# A minibinder against a MarR-type helix-turn-helix domain

A phenylalanine at the end of a helix marks this binding site, with a short glycine-proline loop and an arginine just beyond it. The target is an HTH marR-type domain-containing protein from Actinomycetota, and the sequence shown may be a single domain of it. All structures and binding outcomes here are computed predictions, and none comes from an assay.

Target sequence: MNADLRDDTTTAVRLRLALVRLTRALRQGNTAGLSPSQLSALTTIDEFGPLRLSALALIESVGAPVATRVVASLEELGLVTRTDDPLDRRATLVTLSREGRATIHELWKQRTLGLSSRLDALSARERADLEAALPALEKMSREL

Starting binder, 65 residues: SSEIFLAELEDLRRKFEEAKEKGESFSEILREIKKLMKKIQESGGPFAPDLTDEAVKLYVEVRNA

Predicted starting complex, target first:
């Protein structure tokens, strides 16, 4: 029955669509020249590293050959480095290089600037309404 | 030490099994696992990579539950 005209369901659908569209717009041109898989892996190494390749593959939900190829490509770009596992010489740990950390930081900075320019296109009232909503959005994101 | 981190991992696994049985959210457990990973890595011990692997396994299991 479509008697559920309650704004909560409509609000959730609108919010999901707005978030998807806004995220997509901010990603456009703000990928640091990386493929989606390269960016995902770089971000994961930033968040969870130093990591073995097997751990990275688990987090990314990909097979070991995929994780190996993505890390090799990031290493070729100078964004990650490998070090030997002190207890298992057959295993390596992957960490961000200095350049990799700089790339991640610049990416976040550029996406924030892109968002700021979109905020500047809003009226003063629209901006104030968004700012008032931020505490709720932040609460929702922490509960994940 | 390694024993302390293993005990913390076992406690987090217990919390996960209880939350799963009660139908409760796993968000706090995920946050605690990530915090433990950071502690393990900051310790710099020779077993930090092995302990990190164990924490990642639990994290992925909880995330996918």

The binder meets the target mainly through helices 2 and 3. Each trial makes two replacements in the parent sequence, the best design up to that point. Target residues are always identified as such, and all others belong to the binder.

## The glycine-proline loop and nearby arginine

Trial 1. Are Q to E at position 41 and P to E at position 49 bad news for binding?

Result: Yes, predicted binding suffers greatly. In the parent sequence, Q41 on helix 2 hydrogen-bonds to the backbone of target F48, G49 and P50, while P49 on helix 3 rests against target D85 and L93. The variant cannot be placed reliably, so its contacts are unknown. Glutamate's side chain cannot donate hydrogen bonds as glutamine's does, and E49 may be repelled by target D85.

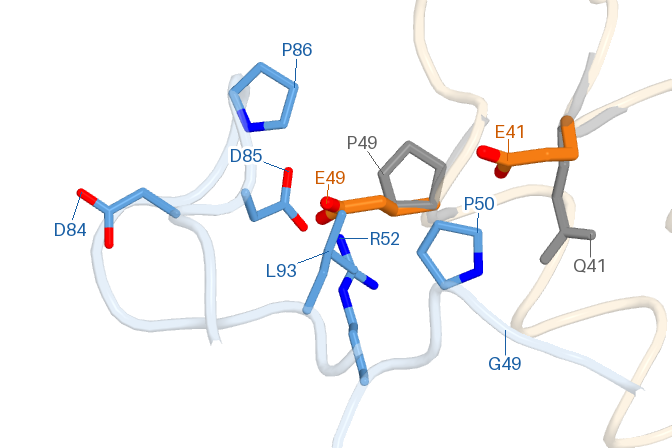
Q to E at position 41 and P to E at position 49, overlaid on the parent sequence's pose near target P50 and D85, with old side chains gray, new ones orange and target residues blue. The close-ups each come from a single predicted structure, whose polar contacts are dashed; the text counts only contacts that most of the models share.

Trial 2. Does binding rise after Q to E at position 41 and T to P at position 52?

Result: No, it is predicted to fall steeply. No dependable pose emerges. T52 only grazes target P50 and L51, but a proline there could distort helix 3, adding to any cost of losing the donor at position 41.

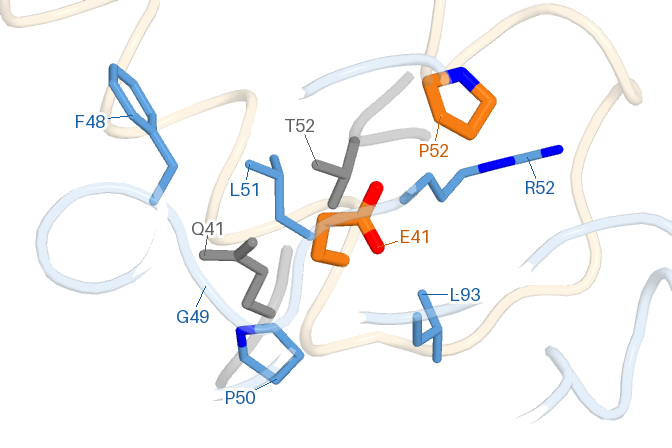
Q to E at position 41 and T to P at position 52, beside target F48, G49, P50 and L51.

Trial 3. With D to Q at position 53 and R to F at position 63, which word fits binding: stronger or weaker?

Result: Much weaker, as modelled. On helix 3, D53 forms a salt bridge with target R52, and R63 hydrogen-bonds to the backbone of target I59. The variant's placement is uncertain, but glutamine lacks the charge for the first interaction and phenylalanine lacks the donor for the second.

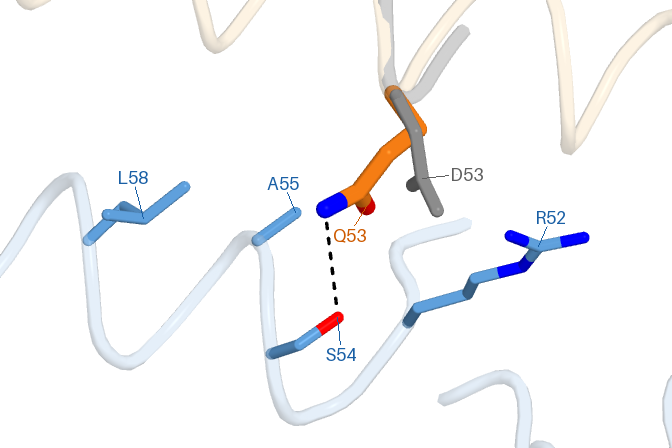
D to Q at position 53, near target R52, S54, A55 and L58.

## The target's tail and hydrophobic patches

Trial 4. Is binding lower or higher after S to N at position 27 and K to E at position 57?

Result: Far lower, by prediction. S27 on helix 2 hydrogen-bonds to the backbone of target E143 and touches target L144, while K57 on helix 3 just brushes target L58. With no trustworthy pose for the variant, these peripheral contacts do not explain so large a loss.

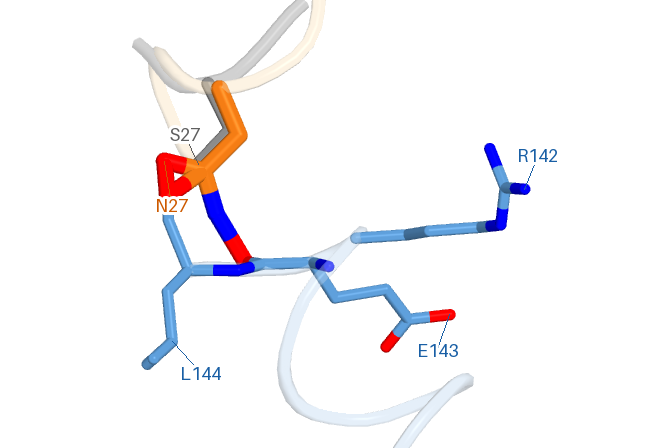
S to N at position 27, beside target R142, E143 and L144.

Trial 5. How is binding affected by D to T at position 50 and V to M at position 56?

Result: Very negatively, in the model. On helix 3, D50 pairs with target R52, though it also lies near the like charge of target D85. V56 nestles against target A55, L58 and I59. The variant has no reliable pose. Threonine gives up the charge, and methionine may be too long for valine's space.

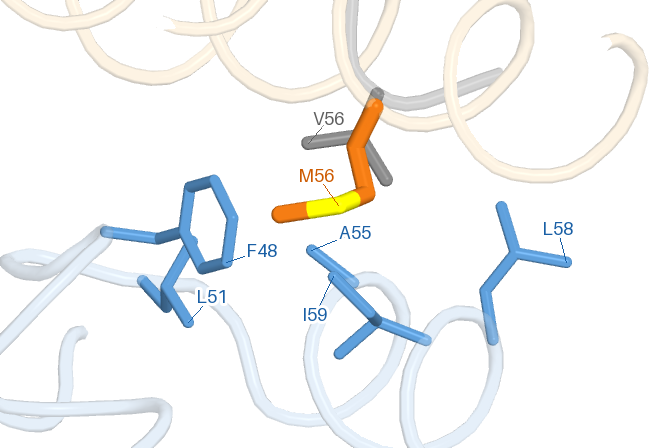
V to M at position 56, facing target A55, L58 and I59.

Trial 6. Are P to W at position 46 and R to V at position 63 bad news for binding?

Result: Yes, computed binding suffers badly. P46, in the loop before helix 3, leans on target L87. Tryptophan could crowd that spot or change the loop's shape, and valine cannot reproduce the hydrogen bond from R63 to target I59. Both explanations are tentative because the variant's position is unresolved.

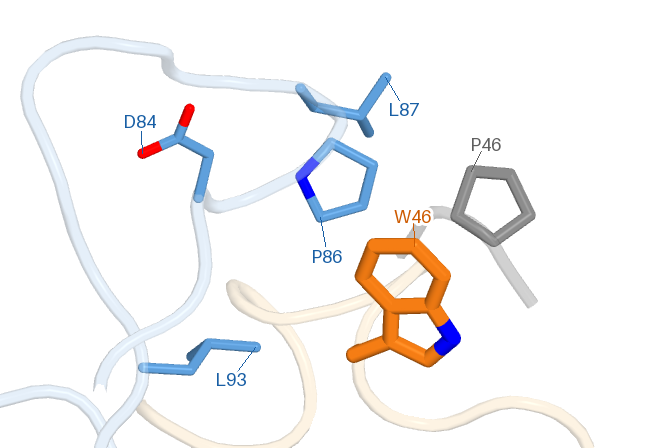
P to W at position 46, overlaid on the parent sequence's pose near target P86 and L87.

## Around target F48 and R52

Trial 7. Does binding rise after Q to H at position 41 and T to V at position 52?

Result: Yes, predicted binding rises, and both replacements enter the parent sequence. H41 keeps the backbone hydrogen bonds to target F48 and G49. It loses the one to target P50 but now lies against both target G49 and P50. V52, like threonine, only skims target P50 and L51. The ring may fit the loop more snugly, or valine may suit helix 3 better, and this trial cannot separate the two.

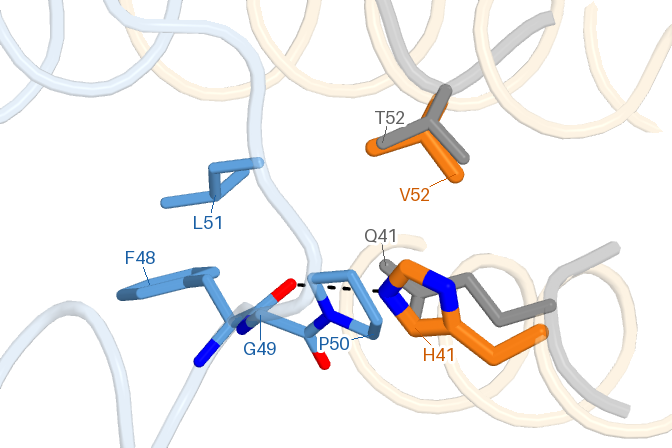
Q to H at position 41 and T to V at position 52, beside target F48, G49, P50 and L51.

Trial 8. With D to N at position 50 and R to Q at position 63, which word fits binding: stronger or weaker?

Result: Much weaker, by prediction. The salt bridge from D50 to target R52 becomes a hydrogen bond from neutral N50. The shorter Q63 loses hold of target I59, and S27 loses its contact with target E143. Weaker anchoring at either end of helix 3 could account for the drop.

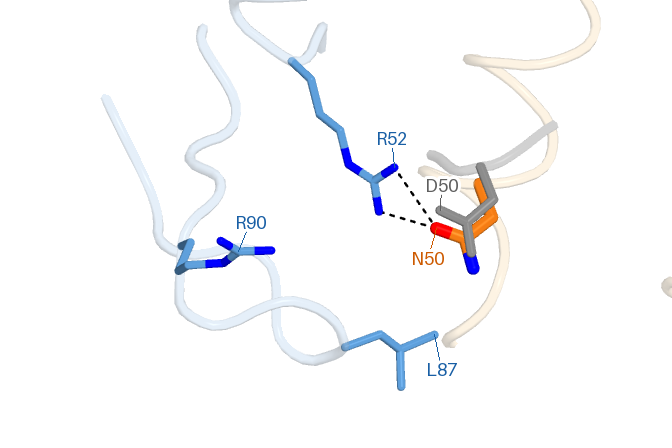
D to N at position 50, near target R52, L87 and R90.

Trial 9. Is binding lower or higher after M to I at position 37 and F to H at position 47?

Result: Higher, as computed, and both replacements are carried forward. I37 on helix 2 sits against target F48 as methionine does, and H47 on helix 3 keeps phenylalanine's contact with target L87. Elsewhere, H41 gains a hydrogen bond to the backbone of target P50, while V56 parts from target L58. A subtle reseating may explain the gain, but neither replacement can be credited alone.

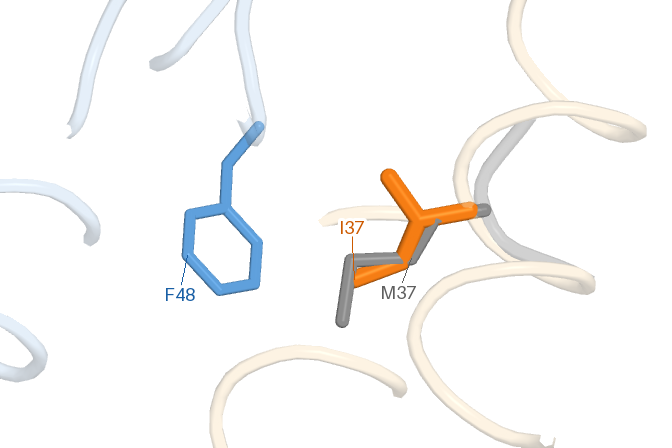
M to I at position 37, beside target F48.

Trial 10. How is binding affected by K to Y at position 34 and Y to N at position 59?

Result: Negatively, with a large predicted loss. K34 on helix 2 forms a salt bridge with target E47 and touches target F48, whereas Y34 merely rests on target E47. On helix 3, Y59 lies against target F48, which N59 hardly reaches. H41 also loses its bond to target P50. Uncovering the ring and removing the charge pair are both plausible costs.

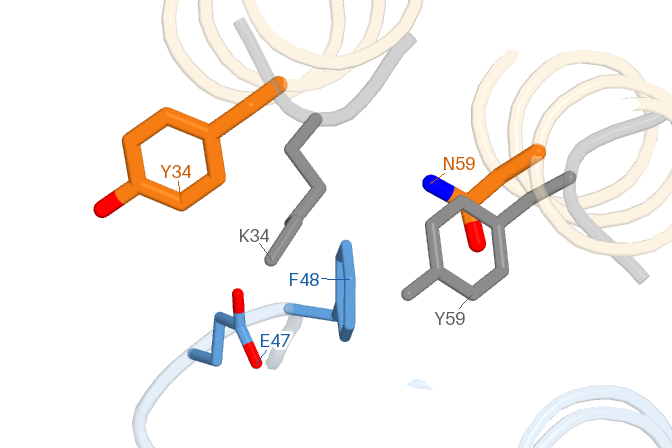
K to Y at position 34 and Y to N at position 59, beside target E47 and F48.

## The rim and the binder's outer surface

Trial 11. Are S to A at position 27 and K to R at position 39 bad news for binding?

Result: No, the prediction is neutral, and the parent sequence stays. S27 now only brushes target L144, so A27 gives up little by making no lasting contact. Position 39 on helix 2 does not engage the target with either side chain.

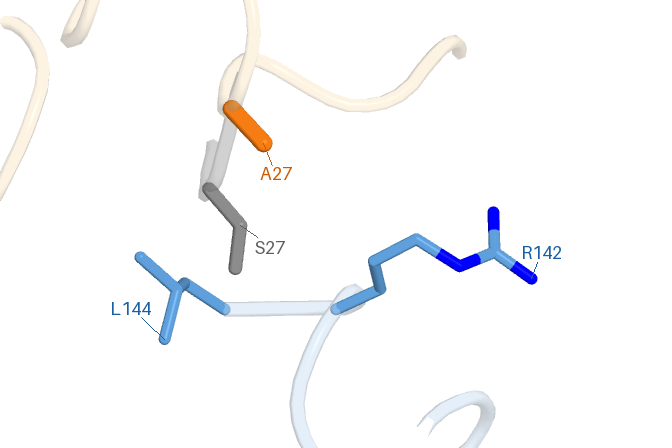
S to A at position 27, near target R142 and L144.

Trial 12. Does binding rise after S to V at position 2 and G to A at position 44?

Result: No, modelled binding stays about flat, and neither is kept. Position 2 on helix 1 and position 44 in a loop make no stable target contact before or after. Elsewhere, S27 gains a hydrogen bond to the backbone of target R142 and P46 meets target P86, but R31 nears the like charge of target R142 and H41 loses its bond to target P50. These shifts may cancel.

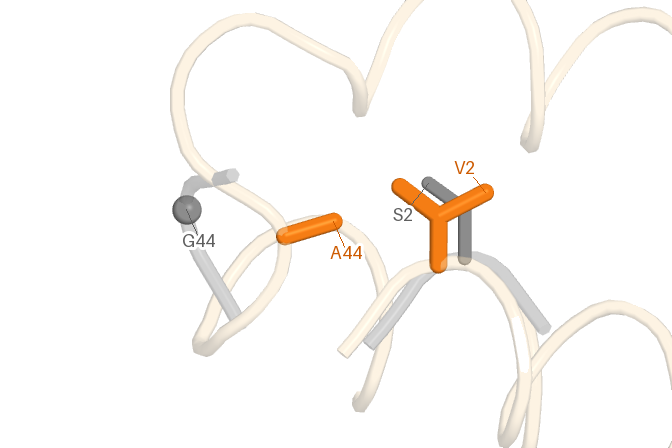
S to V at position 2 and G to A at position 44, with no target residue near enough to draw.

Trial 13. With R to S at position 31 and E to L at position 54, which word fits binding: stronger or weaker?

Result: Neither; the predictions are about equal, so the parent sequence stands. R31 on helix 2 lies against target R142, whereas S31 touches and hydrogen-bonds to target E143, apparently an even trade. Position 54 on helix 3 has no lasting target partner either way.

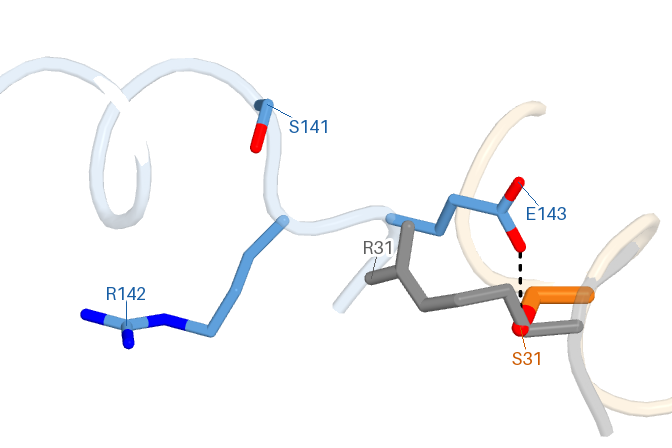
R to S at position 31, near target S141, R142 and E143.

Trial 14. Is binding lower or higher after E to D at position 10 and S to A at position 27?

Result: Neither; computed binding is essentially the same, and the pair is not adopted. Position 10 on helix 1 stays out of the interface, and A27 swaps serine's light touch on target L144 for contact with target E143. The serine hydroxyl again appears dispensable.

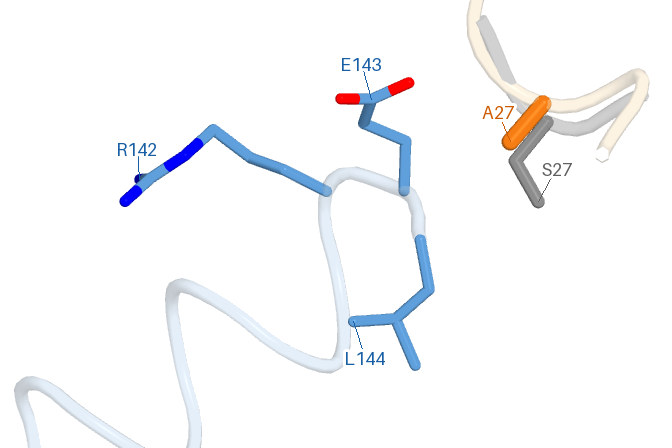
S to A at position 27, beside target R142, E143 and L144.

## The polar centre of the interface

Trial 15. How is binding affected by D to Y at position 53 and V to I at position 60?

Result: Very negatively, by prediction. Y53 abandons aspartate's salt bridge with target R52 and lies on target S54, A55 and L58. I60 on helix 3 retains valine's contacts with target L58 and I59, while H41 loses its bond to target P50. The missing charge is the likelier cause, though it is not isolated.

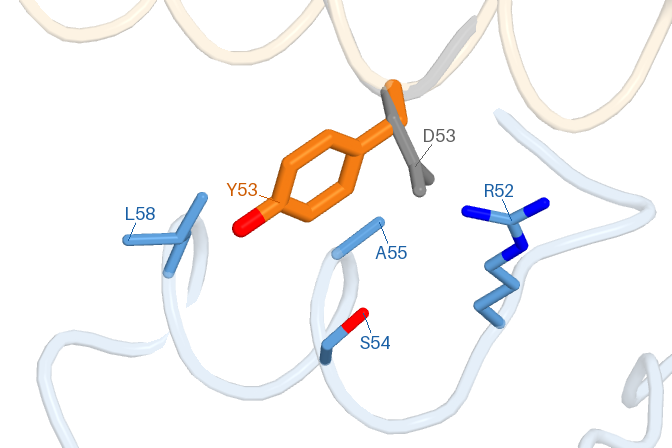
D to Y at position 53, near target R52, S54, A55 and L58.

Trial 16. Are H to F at position 41 and D to A at position 50 bad news for binding?

Result: Yes, expected binding suffers severely. F41 still touches target P50, but its ring has no nitrogen to make histidine's backbone hydrogen bonds. A50 loses the salt bridge and scarcely reaches target R52. A new contact between P49 and that arginine evidently does not compensate.

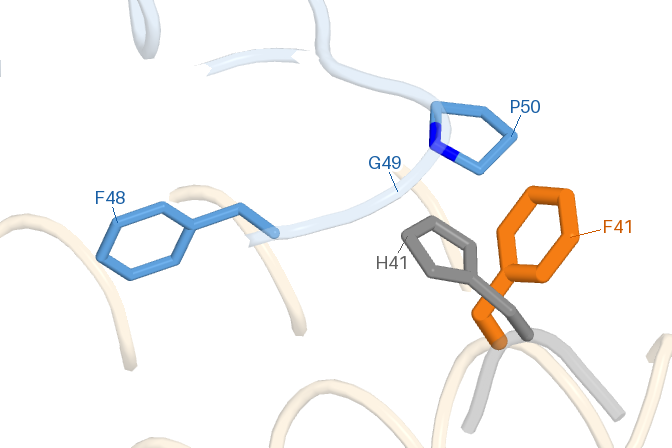
H to F at position 41, beside target F48, G49 and P50.

Trial 17. Does binding rise after H to K at position 41 and D to E at position 53?

Result: No, it falls sharply in the model. K41 hydrogen-bonds to the backbone of target E47 and G49, leaving target P50 behind. E53 keeps the salt bridge with target R52 and adds a hydrogen bond to target S54, while P49 loses contact with target D85. Since the charge pair survives, flexible lysine is the stronger suspect, although glutamate's extra length may also matter.

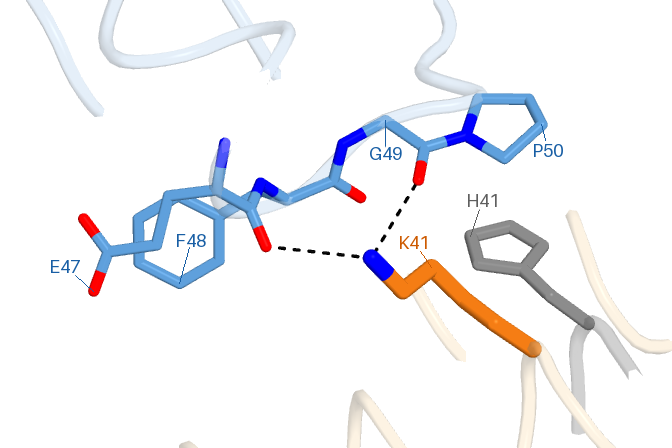
H to K at position 41, near target E47, F48, G49 and P50.

Trial 18. With H to K at position 41 and H to F at position 47, which word fits binding: stronger or weaker?

Result: Far weaker, as predicted. K41 again shifts from target P50 toward target E47, while F47 touches target L87 just as histidine does. Earlier parent sequences tolerate F47, which points toward lysine, but the reversal may also undo some of the gain from trial 9.

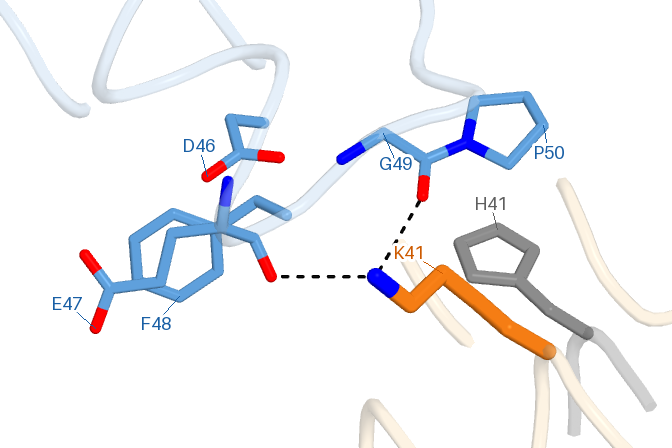
H to K at position 41, beside the target stretch from D46 to P50.

Trial 19. Is binding lower or higher after S to V at position 27 and D to I at position 53?

Result: Lower, as computed. I53 still lies against target R52 but cannot form aspartate's salt bridge. V27 meets target L144 more fully than serine does, and V56 regains target L58. This added packing may soften the cost of losing the charge.

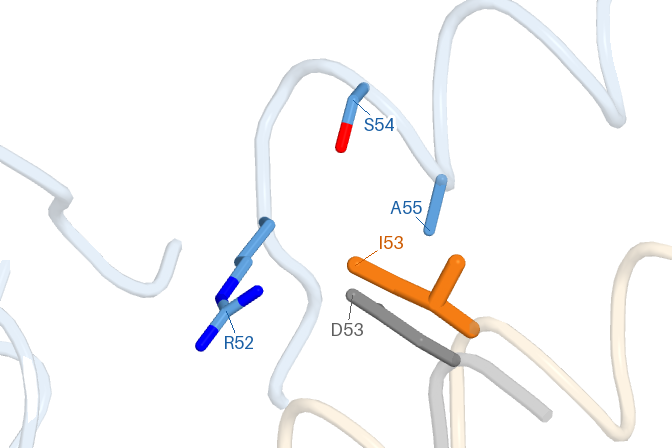
D to I at position 53, near target R52, S54 and A55.

## The whole interface

The best design is the one from trial 9. It carries M to I at position 37, Q to H at position 41, F to H at position 47 and T to V at position 52. Its interface is modelled with confidence, and its predicted binding is far better than the starting binder's.

Final binder: SSEIFLAELEDLRRKFEEAKEKGESFSEILREIKKLIKKIHESGGPHAPDLVDEAVKLYVEVRNA

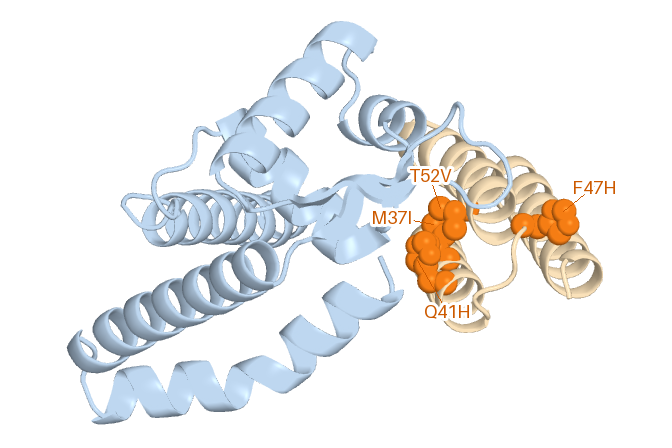
The final complex, with the target pale blue, the binder pale orange and side chains that differ from the start as orange spheres.

Because every trial pairs two replacements, preferences at single positions remain inferences. At position 41, the predictions favor a side chain that both hydrogen-bonds to the backbone of target F48, G49 and P50 and fits against that loop, as histidine does. They favor aspartates at positions 50 and 53 to pair with target R52, and lysine at position 34 to pair with target E47.

Around these polar anchors, the favored design covers target F48 with I37, Y59 and the long side chain of K34. Compact, nonpolar V56 and V60 fit the patch formed by target A55, L58 and I59, and R63 reaches the backbone of target I59. P46 and H47 meet target L87, while P49 rests on target D85 and L93.

The predictions disfavor variants with glutamate, phenylalanine or lysine at position 41, uncharged residues at position 50 or 53, no arginine at position 63, less cover for target F48, or a proline at position 52. The rim and outer surface tolerate several replacements, but none tried there improves predicted binding.